# Redesigning a Minibinder for a Bacterial ParB/Sulfiredoxin Domain-Containing Protein

The target was a ParB/Sulfiredoxin domain-containing protein from Bacteria, and the binder was an 87-residue minibinder.

Target sequence: MAKAKVKKIKWLADVEGHDYPAAESYLTLLYPQEKVAEMIARFKNAAIVQFKAKDIFRASRLSLLGVSNSHVEKDREKIKKGKSLSPLLLARDEQTGRVVIADGYHRMCAIYEFNEDAFIHCKII

Starting binder sequence: GEEFEMTEELRRLYARLTAAQQRRARRARRNHYRYFREYIRRMRRASGGGVSEEEIEEEREDFEYAMNDSLDHAFHQLLEARRRANS

Structure prediction before any mutation:
């Protein structure tokens, strides 16, 4: 008898260094450069907090991607292998009333399909 | 200068962007590579110049993947915004 147990999602203690330029590249398409620089500085100083995947998804108002997207597939494989994920970078956008996923969208998609109630480690500014 | 390459998957999304969006995407790609170079310089300074070529190549691969990840998300968002505007 083998009881398949959903693997817990493992998180790094802090955001990986290459994720800040990834967030910058994304945010530059949405905001002026001066604001993006300020946002990145704020991310670097922010504490890690947690929100459920479904709450982030709802607040972002984005569509989910599935495993046909190679980045979602890779993140799903990381979860299956028990590898640690970098925390997400989230920003509250008061103009739209939405949460912007500055980094970690594919991780969110993979986690959501795995367990929508999972707590996602993130920084939010 | 050098630039990171877009994957085939990302290039398919890029082709669907407007010309203005494509120009912004190319700028973001160039900026990402400049950020990588700055990151490597900082890493070398912090280590007193003791960063191996293998470590630099690993960082390069990570930054290239992260760029493709970031732009994949951005392009999906841009295309979704156009879809909503047309409804």
């Amino acid at each position: 008898m083998a009881k398949a147990k959903v693997k817990k999602i493992k998180w790094l203690a802090d955001v990986e260094g290459h994720d800040y330029p990834a967030a910058e590249s994304y945010l530059t398409l949405l905001y002026p450069q001066e604001k993006v620089a300020e946002m990145i500085a704020r991310f670097k100083n922010a504490a890690i907090v947690q929100f459920k995947a479904k709450d982030i998804f709802r607040a972002s108002r984005l569509s989910l991607l599935g495993v046909s997207n190679s980045h979602v597939e890779k993140d799903r494989e990381k979860i299956k292998k028990g590898k640690s994920l970098s925390p997400l970078l989230l920003a509250r956008d008061e103009q739209t009333g939405r949460v912007v996923i500055a980094d970690g969208y594919h991780r969110m998609c993979a986690i959501y399909e795995f367990n929508e109630d999972a707590f996602i480690h993130c920084k939010i500014i | 200068g050098e630039e990171f390459e877009m994957t085939e998957e990302l290039r398919r999304l890029y082709a669907r962007l407007t010309a203005a969006q494509q120009r912004r995407a190319r700028r973001a790609r160039r900026n990402h590579y400049r950020y990588f170079r700055e990151y490597i310089r900082r890493m070398r300074r912090a280590s007193g110049g003791g960063v191996s070529e293998e470590e630099i190549e690993e960082e390069r691969e990570d930054f290239e993947y992260a760029m493709n990840d970031s732009l994949d998300h951005a392009f999906h968002q841009l295309l979704e915004a156009r879809r909503r505007a047309n409804s």

Every structure and every effect on binding described here was computed by a prediction model, so treat them as reasonable guesses, not measurements.

The target's site centered on a helical stretch from His18 to Gln33. Around it lay His71, Lys74, Tyr105 and His106, the strand residues Arg98 and Ile101, and loop residues including Arg61 to Ser63, Leu65 and Asn69. The binder met this mixed greasy and polar surface mostly with helices 2 and 3, while Glu9 on helix 1 reached the target's Ser70. Each variant below was built on the best design so far.

## 1. Ala28Gly + Asp62Asn + Glu80Gln

The Ala28Gly + Asp62Asn + Glu80Gln variant was predicted to bind less strongly, so the starting design stayed in place. Residue 28, on helix 2, was only lightly in contact with the target's Ser25, and residue 80, on helix 3, with its Ser63; neither changed. Asn62 still lay against the target's His18. Losing the acid's negative charge beside a histidine may have cost something, but three swaps came together.

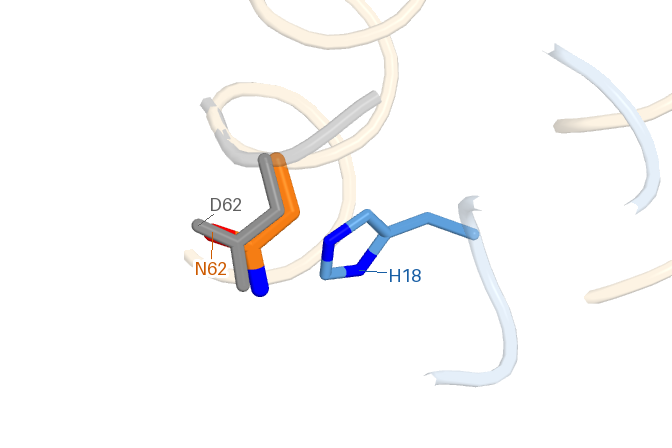
The binder's residue 62, with the old Asp in gray and the new Asn in orange, near the target's His18 in blue. Here and below, any dashes link polar atoms that lie close in one sampled model; some don't hold up in repeat predictions, and the text doesn't count them.

## 2. Tyr35His + Phe63Lys + Gln77Ile

Tyr35His + Phe63Lys + Gln77Ile was expected to weaken binding badly, and it was dropped. In the best design so far, Tyr35 on helix 2 lay against the target's Pro21 and Glu24. On helix 3, Phe63 covered the target's His18 and Pro21, while Gln77 hydrogen-bonded to Tyr26 and touched Leu62. The model could not place the new variant reliably, so its new contacts are unknown. Putting a charged lysine where a greasy phenylalanine had been is one plausible cause.

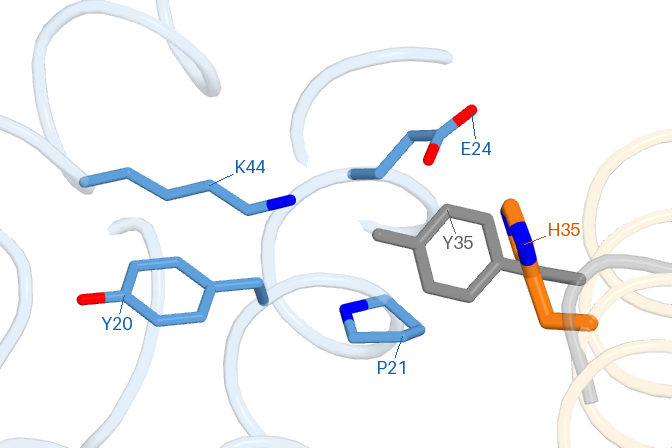
Tyr35His in the binder, with the target's Tyr20, Pro21, Glu24 and Lys44.

## 3. Glu9Thr + Tyr39Gln + Glu80Leu

Honestly, the Glu9Thr + Tyr39Gln + Glu80Leu mutant looked like a big step backward in the predictions, and it was not kept. Glu9 had hydrogen-bonded to both the side chain and the backbone of the target's Ser70; Thr9, shorter and uncharged, held nothing steadily. Residue 39 had no lasting contact before or after, and Leu80 lost a faint touch on Ser63. Asp62 also came away from the target's His18. The loss at position 9 is a suspect, not a proven cause.

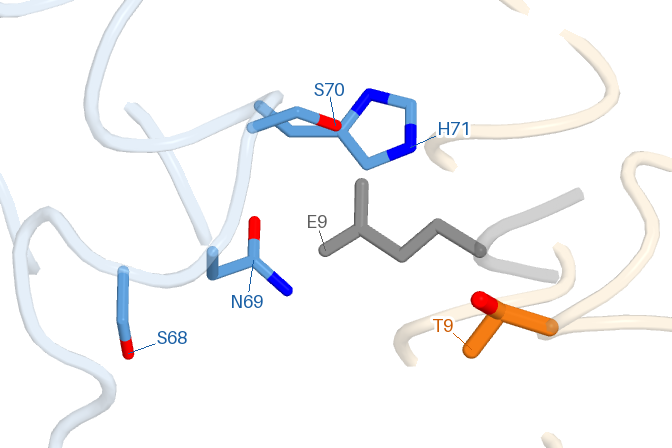
Glu9Thr in the binder, with the target's Ser68, Asn69, Ser70 and His71.

## 4. Tyr65Gln + Asn68Glu + Ser70Asp

If you made Tyr65Gln + Asn68Glu + Ser70Asp in this binder, binding to the target was predicted to go down sharply; the variant was set aside. All three sit on helix 3. Tyr65 had hydrogen-bonded to the target's His71 and covered His71 and Lys74, whereas Gln65 only grazed Asn69. Ser70 had hydrogen-bonded to the backbone of Ala22 and Tyr26; Asp70 merely lay against Tyr26. The whole binder also settled into a different pose, so no single swap can be blamed.

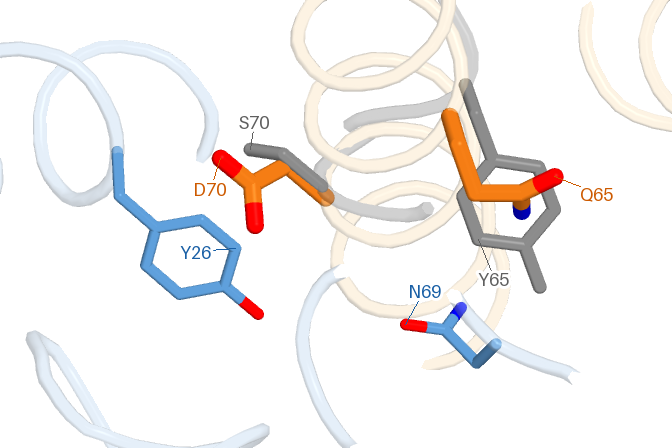
Tyr65Gln and Ser70Asp, with the old binder laid onto the new pose, near the target's Tyr26 and Asn69.

## 5. Glu80Asp

The Glu80Asp variant was predicted to bind about as strongly, and the best design so far was left unchanged. Both acids, near the end of helix 3, made only slight contact with the target's Ser63. Shortening a side chain that does so little, while keeping its charge, would be expected to matter little.

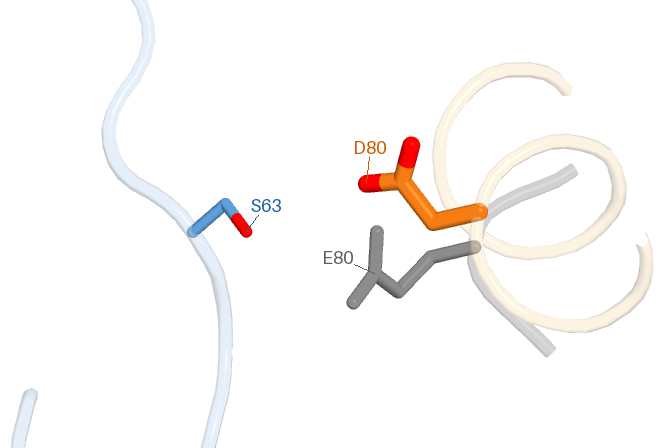
Glu80Asp in the binder, with the target's Ser63.

## 6. Arg24Leu + His73Tyr + Ala74Val

Arg24Leu + His73Tyr + Ala74Val was expected to weaken binding, and it was not carried forward. Yet the new side chains gained contacts: Leu24 covered the target's Leu29, Tyr73 hydrogen-bonded to the backbone of Ile101, and Val74 reached Ser25, Tyr26 and Leu29. Elsewhere, Glu9 lost its bond to Ser70's backbone, Asp62 left His18 and Phe63 left Pro21. The added bulk may have pushed the binder slightly out of place.

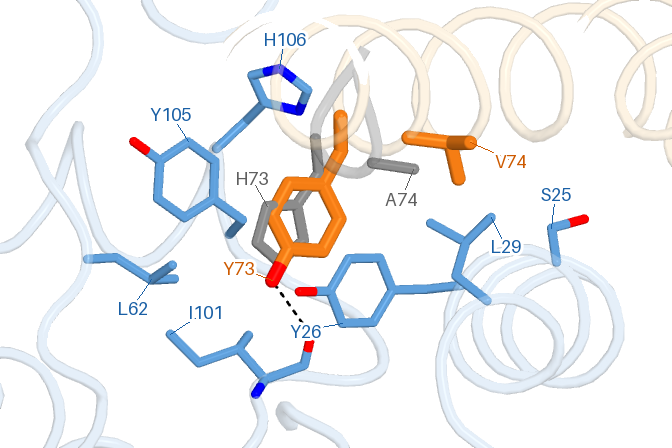
His73Tyr and Ala74Val, with the target's Ser25, Tyr26, Leu29, Leu62, Ile101, Tyr105 and His106.

## 7. Ala74Gly

Honestly, the Ala74Gly mutant looked like an improvement in the predictions, and it became the best design so far. On helix 3, Ala74 had rested against the target's Tyr26; Gly74 made only light contact with Tyr26 and Leu29. Meanwhile, on helix 2, Arg24 gained a hydrogen bond to the backbone of Thr28, and Ala28 now sat against Ser25 and Thr28. Less bulk at position 74 may have let the neighboring helix settle closer.

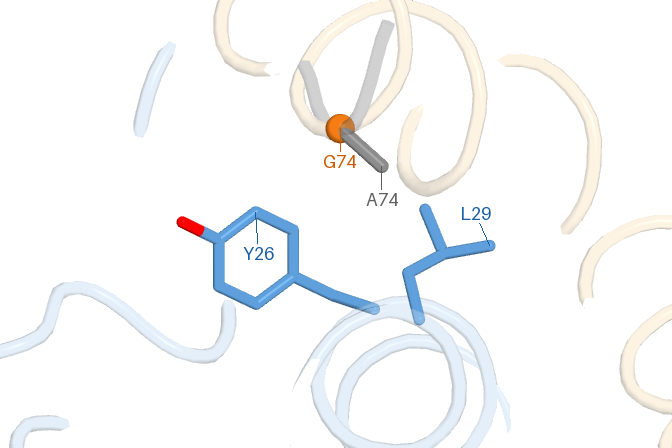
Ala74Gly in the binder, with the target's Tyr26 and Leu29.

## 8. Phe75Tyr

If you made Phe75Tyr in this binder, binding to the target was predicted to stay put, so Phe75 was retained. Either ring, on helix 3, lay against the target's Leu29. The added hydroxyl found no partner on the target, which fits the lack of change.

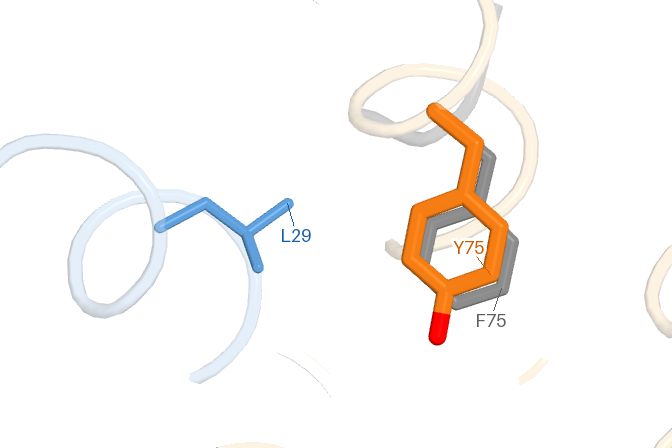
Phe75Tyr in the binder, with the target's Leu29.

## 9. Leu71Ser

The Leu71Ser variant was predicted to bind less strongly, and Leu71 stayed. This helix 3 leucine had covered the target's Ser25 and Leu29; Ser71 held neither. Phe75 also lost Leu29, and His32 lost its hydrogen bond to Pro21's backbone, though Met67 picked up Ser25. With only one swap, the result points to position 71 itself: a small polar side chain probably cannot replace leucine's greasy cover.

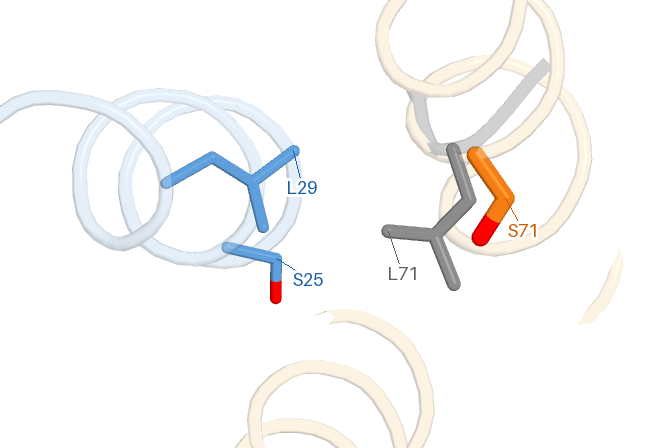
Leu71Ser in the binder, with the target's Ser25 and Leu29.

## 10. Glu9Tyr + Ala28Thr + Phe75Tyr

Glu9Tyr + Ala28Thr + Phe75Tyr was expected to weaken binding greatly, and it was discarded. Tyr9 lost both hydrogen bonds to the target's Ser70. The binder's new Thr28 kept Ser25 and added a hydrogen bond to the target's own Thr28, while Tyr75 still covered Leu29. Since Phe75Tyr alone had made no difference, suspicion falls on the other two swaps, perhaps on the lost acid at position 9, but they were not separated.

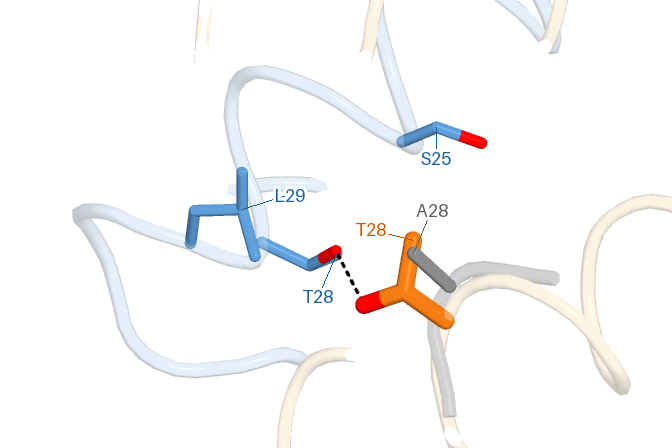
Ala28Thr in the binder, with the target's Ser25, Thr28 and Leu29.

## 11. Arg11Gln + Asp69Ser + Ser70Ala

Honestly, the Arg11Gln + Asp69Ser + Ser70Ala mutant looked like an improvement in the predictions, and all three swaps were carried forward. Asp69, on helix 3, had sat near two target acids, Asp75 and Asp103. Ser69 kept the hydrogen bond to His106 and the contact with His71 without that repulsion, a likely benefit. Ala70 gave up Ser70's hydrogen bonds to the backbone of Ala22 and Tyr26 but still touched Ala22. Residue 11 had no steady contact either way.

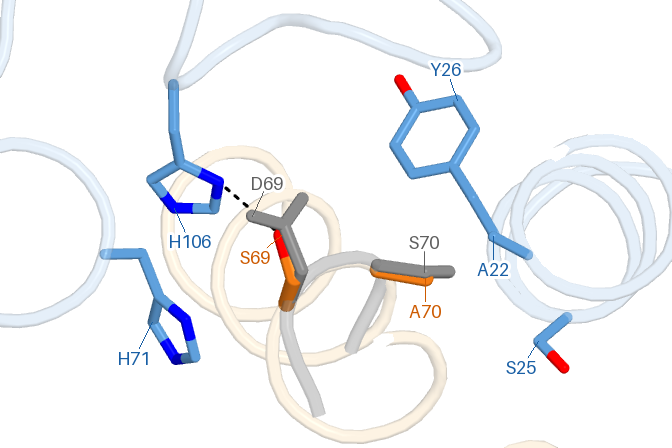
Asp69Ser and Ser70Ala, with the target's Ala22, Ser25, Tyr26, His71 and His106.

## 12. Arg24Ser + His32Gln + Asp72Thr

If you made Arg24Ser + His32Gln + Asp72Thr in this binder, binding to the target was predicted to go down, so none was kept. Ser24 lost Arg24's hydrogen bonds to the backbone of Thr28 and Tyr31. Gln32 kept its bond to Ser25 but lost Pro21. On helix 3, Asp72 had hydrogen-bonded to the target's Asn69 and His106; Thr72 only brushed His71. Losing an acid between two histidines may have hurt, though the swaps cannot be told apart.

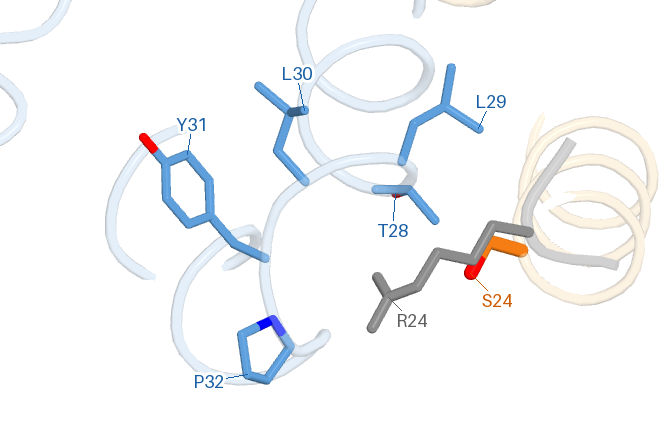
Arg24Ser in the binder, with the target's Thr28, Leu29, Leu30, Tyr31 and Pro32.

## 13. Ala66Val

The Ala66Val variant was predicted to bind about as strongly, and Ala66 remained. On helix 3, Ala66 had just touched the target's His18 and Ala22, and the larger Val66 pressed on both more fully. The contacts do not explain why this brought no predicted gain.

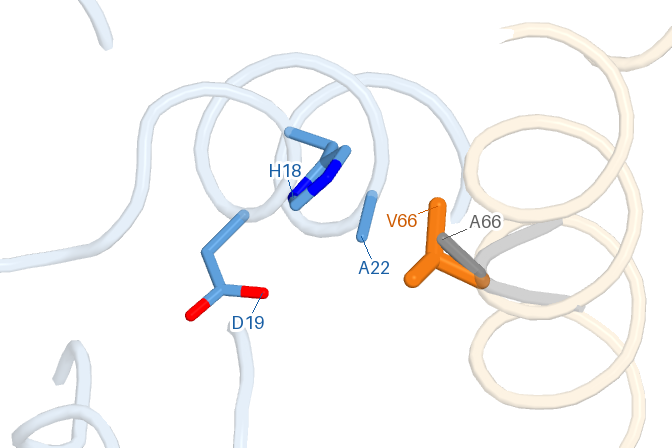
Ala66Val in the binder, with the target's His18, Asp19 and Ala22.

## 14. Tyr65Leu + Ser69Leu + Ala70Phe

Tyr65Leu + Ser69Leu + Ala70Phe was expected to weaken binding severely, and it was rejected. Leu65 lost Tyr65's hydrogen bond to the target's His71 and its cover of Lys74. Leu69 touched His71 and His106 but lost the hydrogen bond to His106. Phe70 moved from Ala22 to Ser25 and Tyr26. Leucine cannot hydrogen-bond through its side chain, which probably mattered beside these histidines, but the shares are unknown.

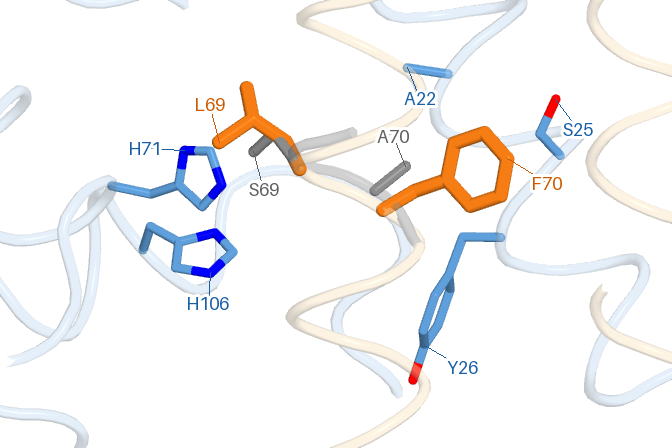
Ser69Leu and Ala70Phe, with the target's Ala22, Ser25, Tyr26, His71 and His106.

## 15. Leu13Met + Arg24Lys + Tyr35Lys

Honestly, the Leu13Met + Arg24Lys + Tyr35Lys mutant looked like an improvement in the predictions, and it became the best design so far. On helix 2, Lys35 still lay against the target's Pro21 and gained a salt bridge with Glu24, a sensible pairing of opposite charges. Lys24 kept Leu29 but lost Arg24's hydrogen bonds to the target's backbone. Residue 13 had no steady contact. Glu9 also lost its hydrogen bond to Ser70's side chain, so the predicted gain did not depend on keeping every contact.

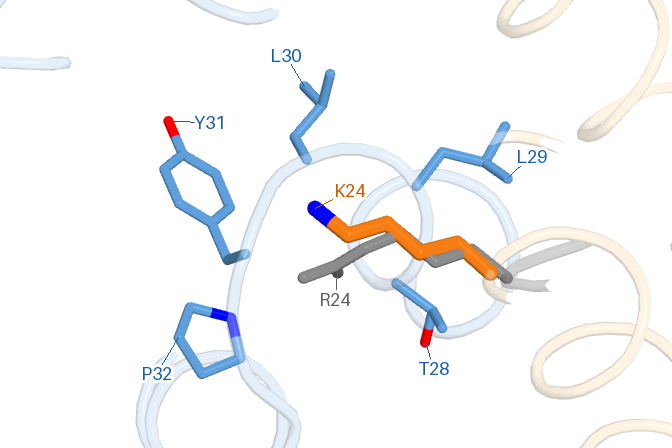
Arg24Lys in the binder, with the target's Thr28, Leu29, Leu30, Tyr31 and Pro32.

## 16. Ala70Val

If you made Ala70Val in this binder, binding to the target was predicted to go down, and Ala70 was kept. Ala70 had touched the target's Ala22 and Tyr26; Val70 held only Ala22, although His32 gained contact there too. This single swap suggests that even modest extra bulk fits poorly at position 70.

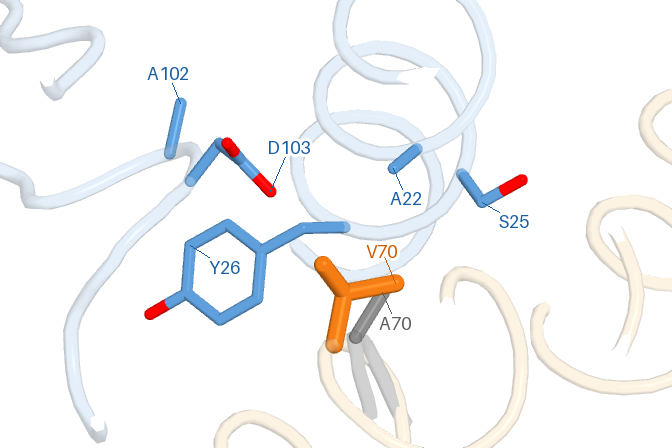
Ala70Val in the binder, with the target's Ala22, Ser25, Tyr26, Ala102 and Asp103.

## 17. Arg84Leu

The Arg84Leu variant was predicted to bind about as strongly, and it was not adopted. Arg84, near the end of helix 3, had sat close to the target's Arg98, like charge facing like. Leu84 removed that repulsion but made no steady contact of its own. The repulsion was probably too weak to matter much.

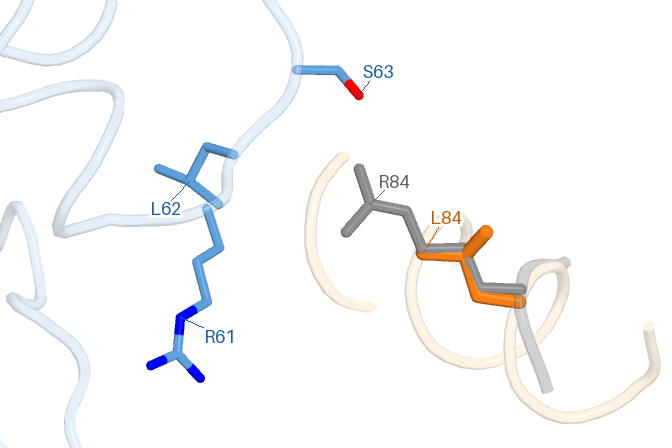
Arg84Leu in the binder, with the target's Arg61, Leu62 and Ser63.

## 18. Gln77Phe

Gln77Phe was expected to weaken binding, so Gln77 stayed. Gln77 had hydrogen-bonded to the target's Tyr26 and touched Leu62. Phe77 covered Leu30 and Leu62 but could not make that hydrogen bond, a likely cost. His73 gained a bond to Tyr26, while Ala70 lost contact with it.

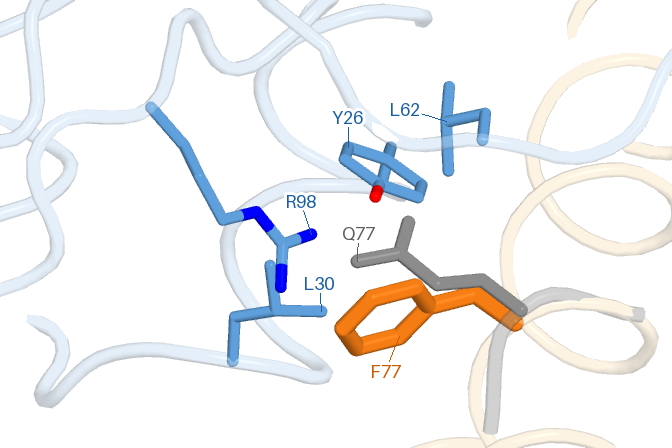
Gln77Phe in the binder, with the target's Tyr26, Leu30, Leu62 and Arg98.

## 19. Lys35Arg + Tyr65Asp + Gly74Ala

Honestly, the Lys35Arg + Tyr65Asp + Gly74Ala mutant looked like a step backward in the predictions, and it was not kept. Arg35 preserved the salt bridge with the target's Glu24. Asp65 formed a new one with Lys74 but lost Tyr65's hold on His71. Ala74 touched Tyr26 and Leu29 more fully, while Lys24 and Arg27 lost contacts. The missing aromatic ring at 65 and the added bulk at 74 are both plausible causes.

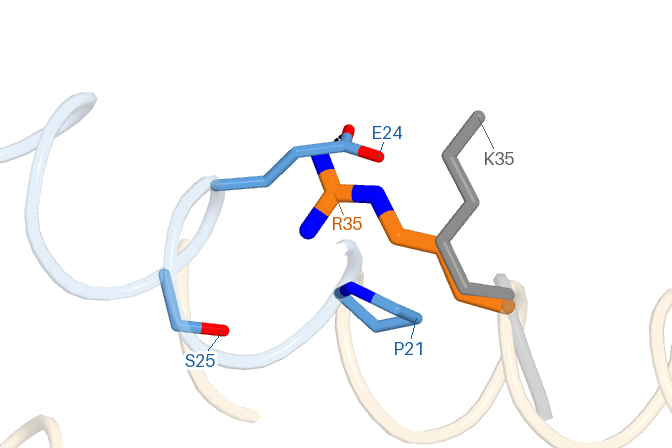
Lys35Arg in the binder, with the target's Pro21, Glu24 and Ser25.

## The final design

The best design overall was the variant from section 15. It carried Arg11Gln, Leu13Met, Arg24Lys, Tyr35Lys, Asp69Ser, Ser70Ala and Ala74Gly, and was predicted to bind far more strongly than the start.

Final binder sequence: GEEFEMTEELQRMYARLTAAQQRKARRARRNHYRKFREYIRRMRRASGGGVSEEEIEEEREDFEYAMNSALDHGFHQLLEARRRANS

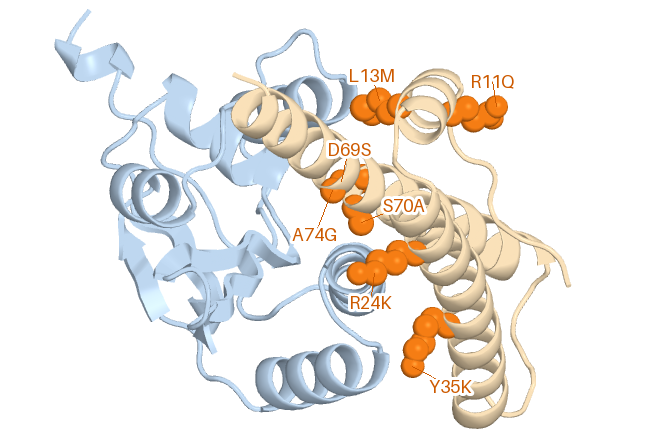
The whole final complex, with the target in pale blue, the binder in pale orange and the side chains that differ from the start as orange spheres.

## What this target wants from a binder

The predictions favor a binder whose helix 3 carries most of the interface. Leu71 should stay greasy to cover the target's Leu29, where position 75 accepts either Phe or Tyr. Position 70 favors small alanine, and position 74 favors glycine. Gln77 appears worth keeping for its hydrogen bond to Tyr26.

Near His71 and His106, the predictions favor side chains that can hydrogen-bond: Tyr65, Ser69 and Asp72. Every variant that changed Tyr65 fared worse, though always alongside other swaps. An acid at 69 is best avoided because target acids lie nearby, but that lesson also comes from a combined variant.

On helix 2, a positive charge at position 35 suits the target's Glu24. Position 24 did well with long, positively charged Arg or Lys, while variants carrying Leu or Ser there fared worse. These lessons too rest on combined swaps. Phe63 looks useful against His18 and Pro21, but was never tested alone. Positions 66, 80 and 84 tolerated single swaps, so they offer little leverage. Above all, avoid judging a swap by contacts gained: several variants added them and were still predicted to bind less strongly.